# Editing a nanobody against a DNA-repair protein domain

How can one small binder satisfy acidic side chains, greasy patches and exposed backbone, all within a single site? That is the problem posed by the methylated-DNA-[protein]-cysteine S-methyltransferase DNA binding domain-containing protein from Dietzia. Nothing here was made or tested in a laboratory: structures and outcomes alike are computed.

Target sequence, possibly one domain of the protein: MLDRLVAAIPSGYWTSYGVLAELLGTGARVVGTRLSTGGGPGAYRVLRADGSVSAGFHWSNPHETRSVREILESEGVEFTGAGRARPEYRLGPADLEDLLDISAAAAYEEER

Starting nanobody: EVQLVESGGGLVQAGGSLRLSCVASGISYPLYAMAWYRQPPGNERDWVATIFGSSTRYADSVKGRFTVSRDNAKNTLYLQMNSLEPEDTATYYCWDQISQIWGQGTLVTVSS

Predicted starting complex, target first:
């Protein structure tokens, strides 16, 4: 479910490991480990709570040469001079609950 | 089984307007997290606009000229494009974040 929820995060938005962990009933470290080693589409939209890119993040595509910041900026996410995503488009628990419900319904229909 | 079909593209003079439509079929959930992208001739696909719940986001190059909207009664996403410029020439694609499905695209050509 984690990977499907992360893939559903829309362009122009981001969220944190902690918010995902809280929603899914697990720890932020567990979420971070899962996303850093094969998180699939959208994993770059998941940042640390302070808006910084996790040092543990690695691209699944070895040919990707752009930074996480560059891609997020191309999707309209603003960064401070210190390299932290601004909170204006940070998704919170309520936003992700709606996405989780819709993504779960979509997954059920795909398995029919 | 989810399909997205764009329409409304065509040839238009600079300064003109077009409205693109994207009709979704095979979808069991409301249009919630969707986007428009465009691919200029010979270039990569670029983000244009996102609609997510009641929130909308736009690429800097189209802010103030383009408006994304949806009508869930018709399962349709719209892109109203005003004050078109030759650099808006591209194939425009509808994207559903939940199902991870692209439409086939509709060509917009803006002549000078």
């Amino acid at each position: 479910m984690l990977d499907r929820l992360v893939a559903a995060i829309p362009s122009g938005y981001w969220t944190s490991y902690g918010v995902l962990a809280e929603l899914l009933g697990t720890g932020a470290r567990v979420v971070g480990t899962r996303l850093s080693t094969g998180g699939g589409p959208g994993a770059y939209r998941v940042l640390r709570a302070d808006g910084s890119v996790s040092a543990g993040f690695h691209w699944s595509n070895p040919h990707e040469t752009r930074s996480v910041r560059e891609i997020l900026e191309s999707e309209g996410v603003e960064f401070t001079g210190a390299g932290r995503a601004r909170p204006e488009y940070r998704l919170g628990p309520a936003d992700l609950e709606d996405l989780l419900d819709i993504s779960a319904a979509a997954a059920y229909e795909e398995e029919r | 089984e989810v399909q997205l079909v764009e329409s409304g593209g065509g040839l238009v003079q600079a300064g003109g307007s077009l409205r693109l439509s994207c009709v979704a079929s095979g979808i069991s959930y409301p249009l919630y997290a969707m986007a428009w992208y465009r691919q200029p001739p010979g270039n990569e696909r670029d983000w244009v606009a996102t609609i997510f719940g009641s929130s909308t986001r736009y690429a800097d190059s189209v802010k103030g000229r383009f408006t994304v909207s949806r009508d869930n009664a018709k399962n349709t996403l719209y892109l109203q494009m005003n004050s078109l410029e030759p650099e808006d020439t591209a194939t425009y694609y509808c994207w559903d974040q939940i199902s991870q499905i692209w439409g086939q695209g509709t060509l917009v050509t803006v002549s000078s």

Numbering runs sequentially along each chain, without an antibody scheme. Every edit is in the binder, and each variant is built from and compared with the running best, initially the starting nanobody.

## 1. Positions 55 and 57

Q: Binder S55 hydrogen-bonds to target Y13. Its CDR2 neighbor R57 bonds to the backbone of target G12 and G76 and lies against Y13, G76 and Y89. What follows from S to V at position 55 with R to H at position 57?

A: Predicted affinity is far lower, and both edits are dropped. No reliable complex emerges. Valine cannot make the serine's bond and histidine lacks arginine's reach, so either could be responsible.

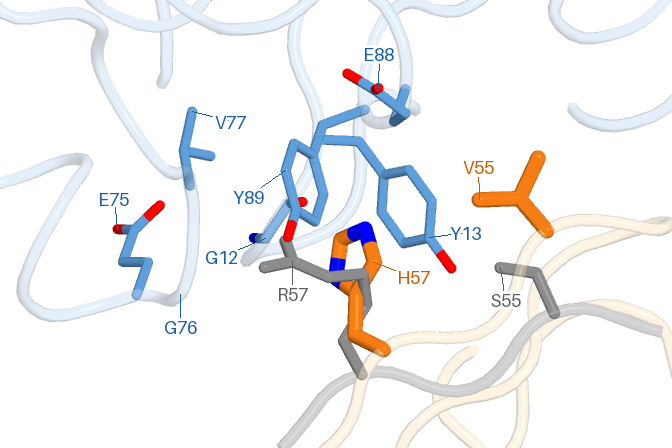
S55V and R57H near target G12, Y13, G76 and Y89, with old side chains gray, new ones orange and target residues blue. Throughout, dashed lines are the polar contacts of just the one model drawn; the discussion ignores those that don't recur across predictions.

## 2. Position 56

Q: Binder T56, in CDR2, only grazes target Y13. How does T to I at position 56 fare?

A: Predicted affinity is essentially unchanged, and T56 stays. Isoleucine also just brushes Y13, so the extra hydrophobic surface probably finds little to cover.

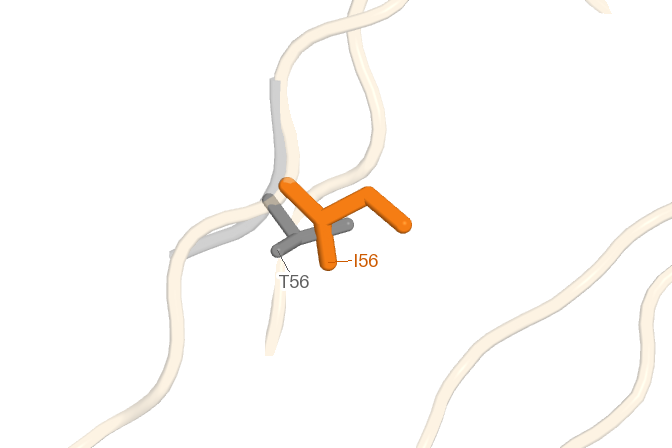
T56I, with no target residue close enough to be drawn.

## 3. Positions 55 and 57

Q: Binder S55 bonds to target Y13, and R57 to the target's loop backbone. What about S to V at position 55 with R to N at position 57?

A: The calculation strongly disfavors the pair, which is discarded. Its placement is uncertain. Asparagine may be too short to stand in for arginine, but the accompanying valine prevents a separate verdict.

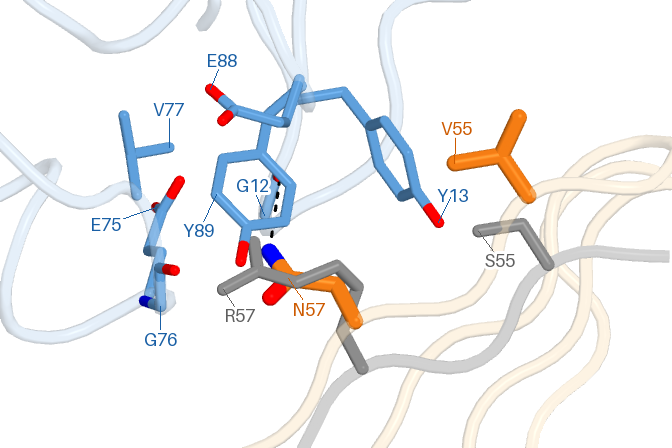
S55V and R57N near target G12, Y13, G76 and Y89.

## 4. Position 55

Q: What does S to I at position 55 do alone, replacing the hydroxyl that bonds to target Y13?

A: It is predicted to impair binding severely, so S55 is retained. No dependable pose is found. A branched, nonpolar side chain seems ill suited here, which suggests that valine could have been enough to sink variants 1 and 3.

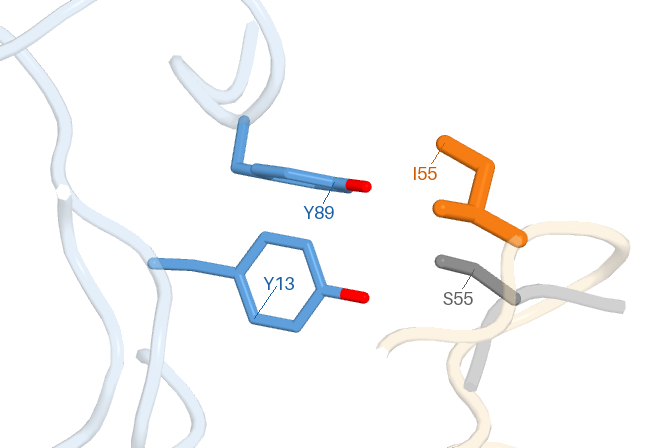
S55I beside target Y13 and Y89.

## 5. Positions 29 and 98

Q: Binder Y29 in CDR1 rests on target I102 and A106, while I98 in CDR3 also meets I102. What comes of Y to W at position 29 with I to F at position 98?

A: This variant is expected to be a much weaker binder and is set aside. Its docking is unresolved. Enlarging both side chains may crowd the target helix, though neither edit is isolated.

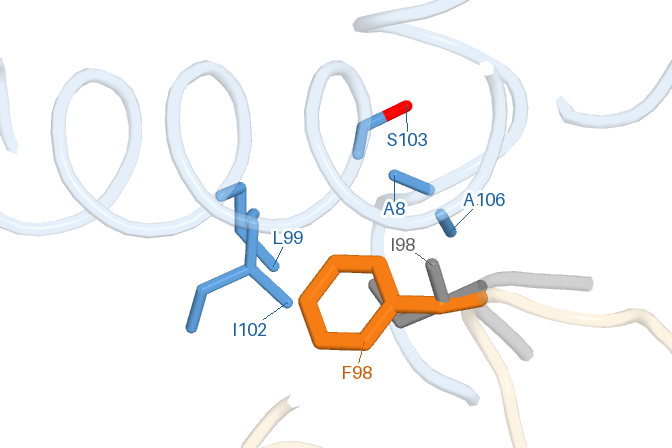
I98F near target A8, L99, I102 and A106.

## 6. Position 97

Q: Binder Q97, in CDR3, hydrogen-bonds to the backbone of target A7 and lies along A8, I9 and P10. What is the effect of Q to V at position 97?

A: The edit is computed to be highly unfavorable, and Q97 remains. The complex cannot be placed with confidence. Valine probably lacks both the length to follow this stretch and the amide to bond with it.

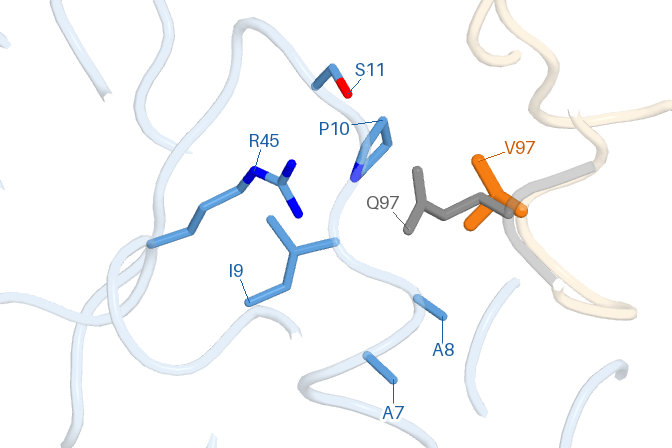
Q97V near target A7, A8, I9 and P10.

## 7. Positions 32 and 35

Q: In CDR1, binder Y32 hydrogen-bonds to target D98 and contacts D98, L99 and I102, while A35 skims target S11. How do Y to W at position 32 and A to G at position 35 perform?

A: Predicted affinity falls sharply, and neither is kept. W32 still meets target D98 and I102 but loses the hydrogen bond and L99, and G35 has no lasting contact. Binder T50 and S55 newly lean on target P10 and Y13, respectively. A poorer ring fit or glycine's flexibility could explain the drop.

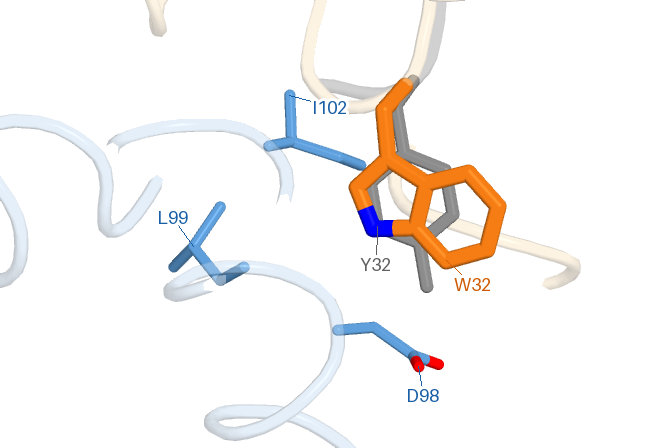
Y32W against target D98, L99 and I102.

## 8. Positions 32 and 98

Q: Binder Y32 and I98 both touch target I102, and Y32 also engages D98 and L99. What happens with Y to D at position 32 and I to L at position 98?

A: The pair is heavily disfavored by the calculation and goes no further. No trustworthy pose results. Aspartate would remove a ring and bring negative charge near target D98, although leucine's different shape may also matter.

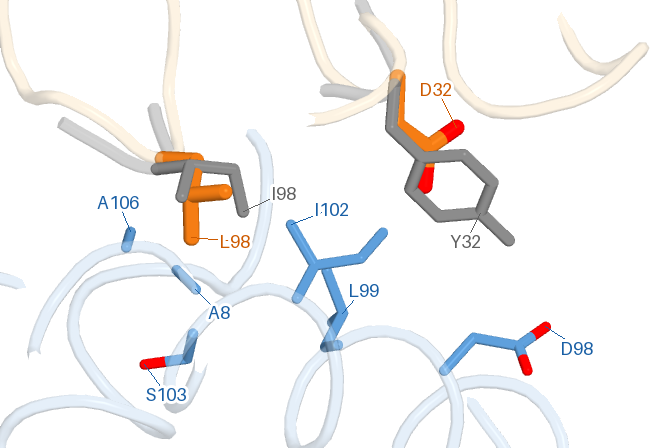
Y32D and I98L near target D98, L99 and I102.

## 9. Positions 32 and 33

Q: Next to binder Y32 and its contacts with target D98, L99 and I102, A33 lightly touches target A8, P10 and L99. What of Y to R at position 32 with A to R at position 33?

A: A far weaker binder is expected, so the running best stands. The binding geometry is uncertain. Arginine might suit target D98, but two long, charged side chains probably fit badly among these mostly nonpolar neighbors.

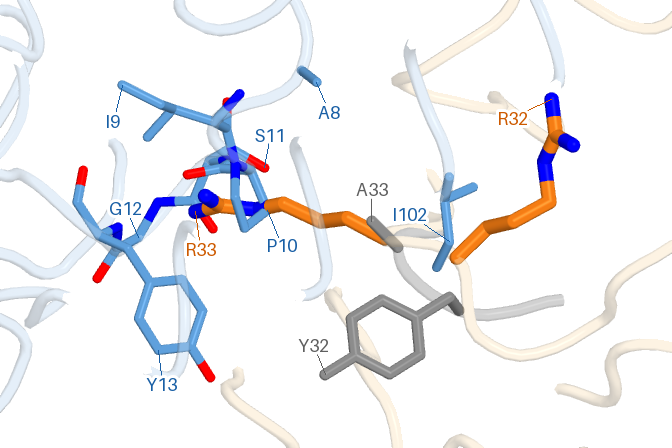
Y32R and A33R, laid onto the earlier design's pose, near target A8, P10, Y13 and I102.

## 10. Position 98

Q: Binder I98 sits against target I102. How does I to Y at position 98 do by itself?

A: Predicted affinity is much lower, and I98 stays. The model settles on no clear complex. The space beside the target helix may suit a compact aliphatic group better than a ring, consistent with variant 5.

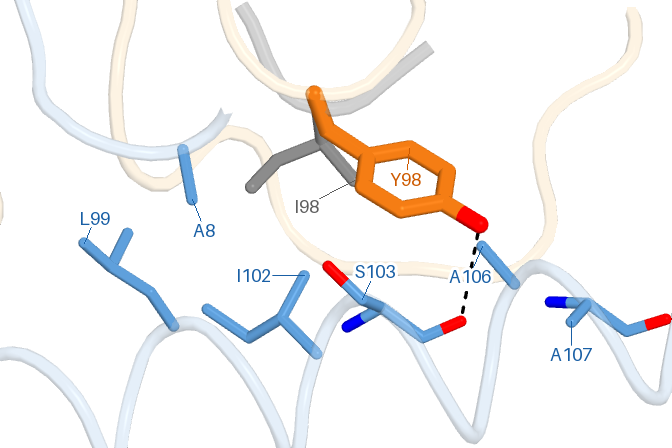
I98Y near target A8, L99, I102 and A106.

## 11. Position 52

Q: Binder F52, in CDR2, nestles among target P10, Y13, L91, D95 and L99. What results from F to I at position 52?

A: It is predicted to impair binding greatly and is not adopted. No convincing pose is obtained. Isoleucine is hydrophobic too, so the broad, flat shape of phenylalanine probably matters.

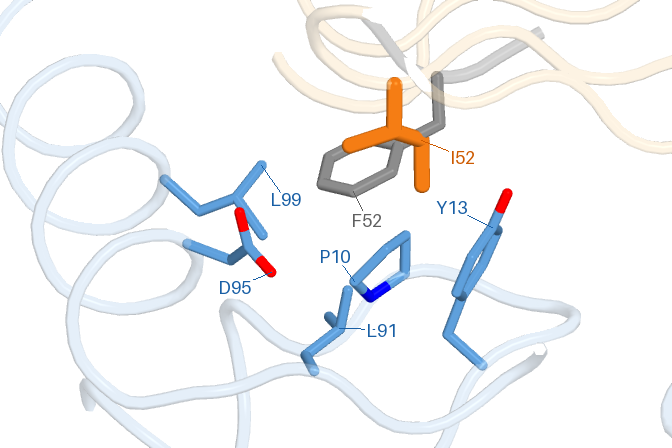
F52I among target P10, Y13, L91, D95 and L99.

## 12. Positions 28 and 98

Q: Binder S28, in CDR1, touches target E109, and I98 touches target I102. How does S to N at position 28 combine with I to Y at position 98?

A: The combination is computed to be very unfavorable and is dropped. Its pose is again unreliable. Tyrosine alone did the same in variant 10, so this says little about asparagine.

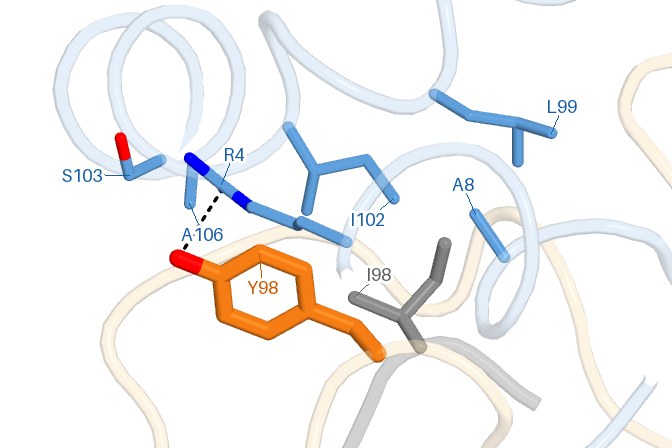
I98Y near target R4, A8, L99 and I102.

## 13. Position 28

Q: With binder S28 resting against target E109, what does S to N at position 28 do alone?

A: Predicted affinity barely moves, and S28 is kept. Asparagine holds the contact and adds a hydrogen bond to E109, which may merely replace bonds to water. This points to tyrosine as the trouble in variant 12.

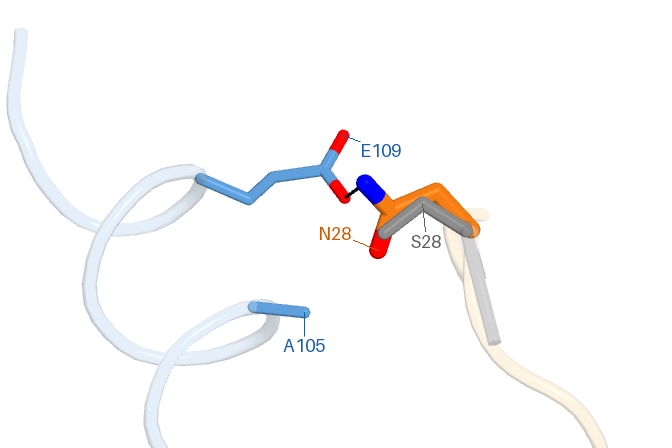
S28N beside target A105 and E109.

## 14. Position 52

Q: Binder F52 spans the patch around target P10, Y13 and L99. What follows from F to P at position 52?

A: The calculation disfavors it by a wide margin, and F52 remains. No well-defined complex appears. Proline would cover much less of the patch and may also distort CDR2.

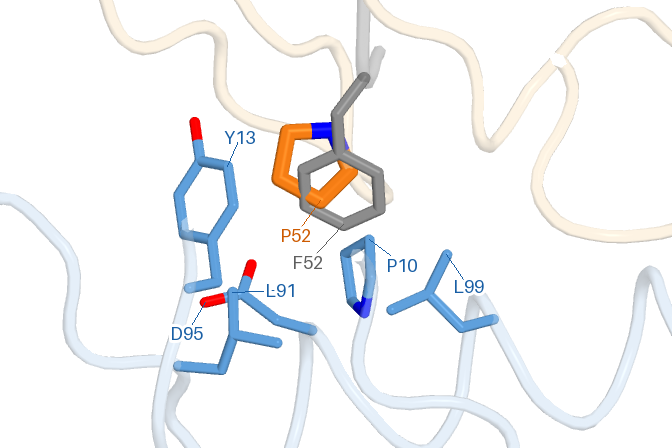
F52P among target P10, Y13, L91, D95 and L99.

## 15. Positions 28 and 55

Q: Binder S28 contacts target E109, and S55 hydrogen-bonds to target Y13. What comes of S to T at position 28 with S to R at position 55?

A: Predicted affinity is higher, and both edits enter the running best. T28 still contacts E109, while R55 trades the Y13 bond for a salt bridge with target D95. That charge pair is a plausible cause, though neither edit is isolated. The serine's bond is evidently replaceable, so isoleucine's problem may be its nonpolar, branched shape.

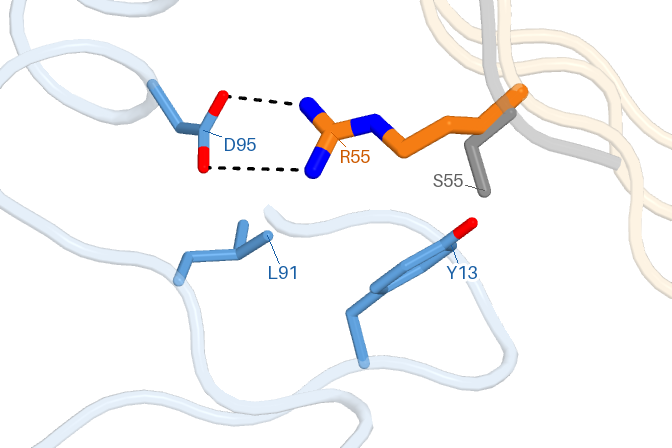
S55R near target Y13, L91 and D95.

## 16. Position 99

Q: Binder S99, in CDR3, has no consistent contact with the target. What does S to R at position 99 do?

A: The edit is predicted to improve binding and joins T28 and R55 in the running best. R99 forms a salt bridge with target E109, and the backbones of binder T28 and Y29 now bond to E109 too. Binder Y29 shifts from target A106 to A105, and Y32 lets go of target D98. The network around E109 apparently outweighs that loss.

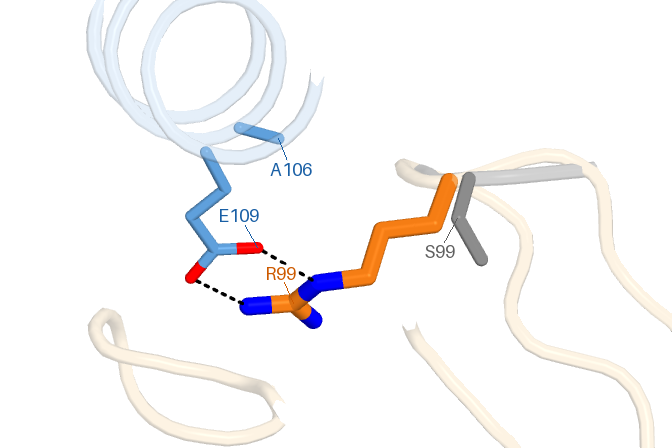
S99R near target A106 and E109.

## 17. Positions 52 and 99

Q: Binder F52 covers the patch at target P10 and Y13, and R99 pairs with target E109. How do F to W at position 52 and R to Y at position 99 fare?

A: This variant is expected to be a far weaker binder and is discarded. W52 keeps the same neighbors, but Y99 only brushes target E110. The salt bridge disappears, as do the bonds from binder T28 and Y29 to E109, and Y29 regains target A106. Losing that network is a likely cause, though tryptophan may contribute.

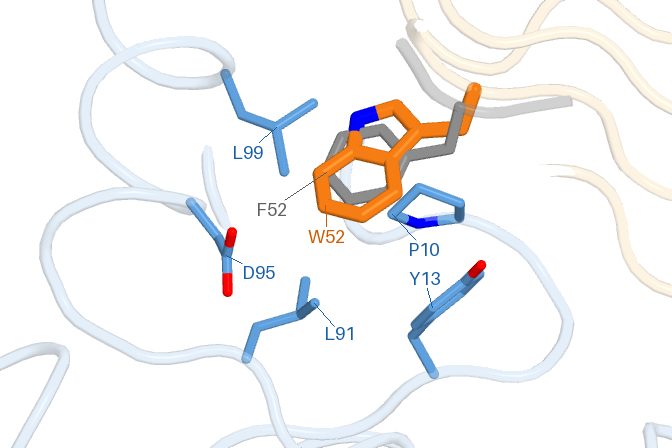
F52W among target P10, Y13, L91, D95 and L99.

## 18. Positions 52 and 97

Q: Binder F52 reaches from target P10 and Y13 to L91, D95 and L99, while Q97 bonds to the backbone of target A7. What about F to L at position 52 with Q to D at position 97?

A: Predicted affinity is far lower, and neither edit is carried forward. L52 retains only target P10 and Y13. D97 bonds to target S11 instead of A7, while binder Y37 and T50 lose bonds to S11, and binder D60 approaches the like-charged target E78. Both shorter side chains seem to unsettle the fit.

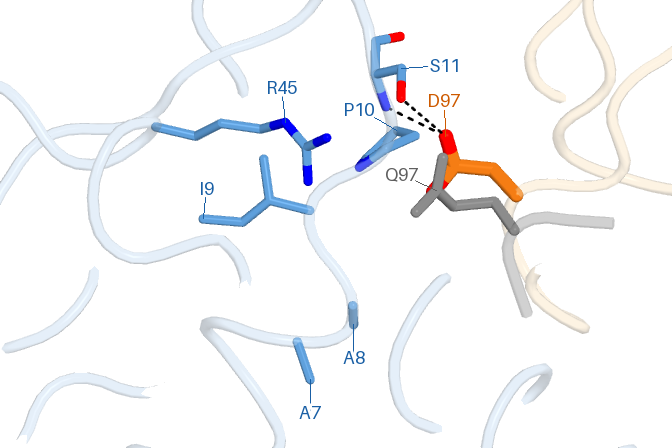
Q97D near target A7, P10 and S11.

## 19. Positions 52 and 100

Q: Binder F52 lies against target P10 and Y13, and Q100, in CDR3, hydrogen-bonds to the backbone of target A7. What results from F to W at position 52 with Q to N at position 100?

A: The pair is computed to be strongly unfavorable, leaving the running best in place. W52 keeps its neighbors and adds a bond to target Y13, but N100 makes no stable contact. Binder Q97 also loses its bond to A7, and Y29 its bond to target E109. Asparagine may be too short, or tryptophan's bulk may shift the binder.

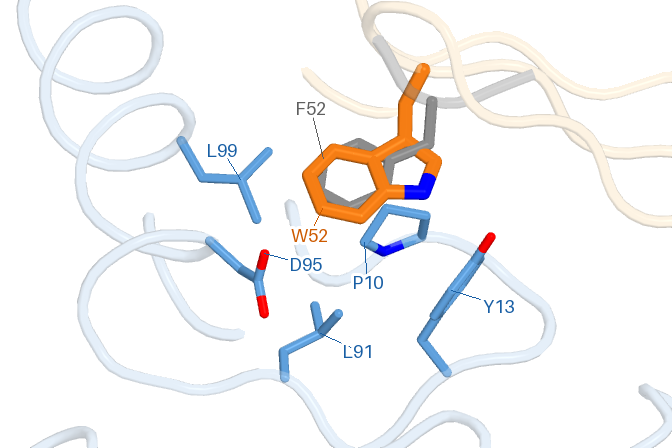
F52W with target P10, Y13, L91, D95 and L99.

## The best design

Variant 16 is the best overall, carrying S to T at position 28, S to R at position 55 and S to R at position 99. Its predicted affinity is far higher than that of the starting nanobody, and its interface is modelled with confidence.

Final sequence: EVQLVESGGGLVQAGGSLRLSCVASGITYPLYAMAWYRQPPGNERDWVATIFGSRTRYADSVKGRFTVSRDNAKNTLYLQMNSLEPEDTATYYCWDQIRQIWGQGTLVTVSS

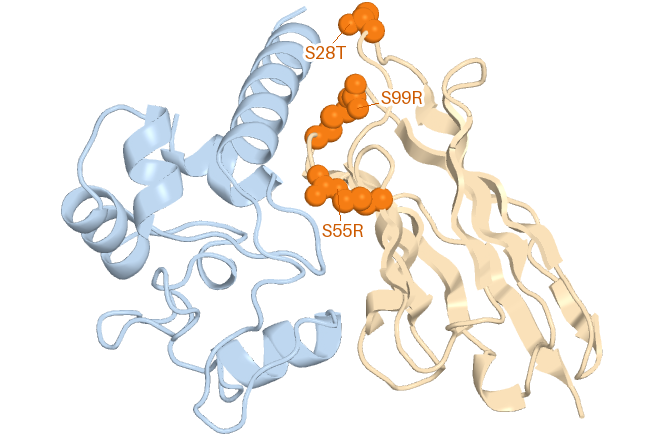
The whole final complex, with the target pale blue, the binder pale orange and side chains that differ from the start as orange spheres.

## What this target wants

The predictions favor a preserved hydrophobic center: binder F52 on the patch of target P10, Y13, L91 and L99, with binder Y29, Y32 and I98 around target I102. Around that center they favor long, positive side chains, with binder R99 facing target E109 and R55 facing target D95, although R55 is only seen together with T28.

The target's exposed backbone appears to need long hydrogen-bond donors: binder Q97 and Q100 for target A7, and binder R57 for target G12, E75 and G76. Binder Y37 and T50 bond to target S11, and binder W47 lies against target E75 and G76. Positions 29, 32, 57 and 100 are never edited alone, so their needs are less certain.

The calculations argue against isoleucine or proline at binder position 52, isoleucine at 55, valine at 97 and tyrosine at 98. Tryptophan at 52 appears only in disfavored pairs. Positions 28 and 56 tolerate the single edits tried, and the result at 28 shows that an added hydrogen bond need not raise predicted affinity.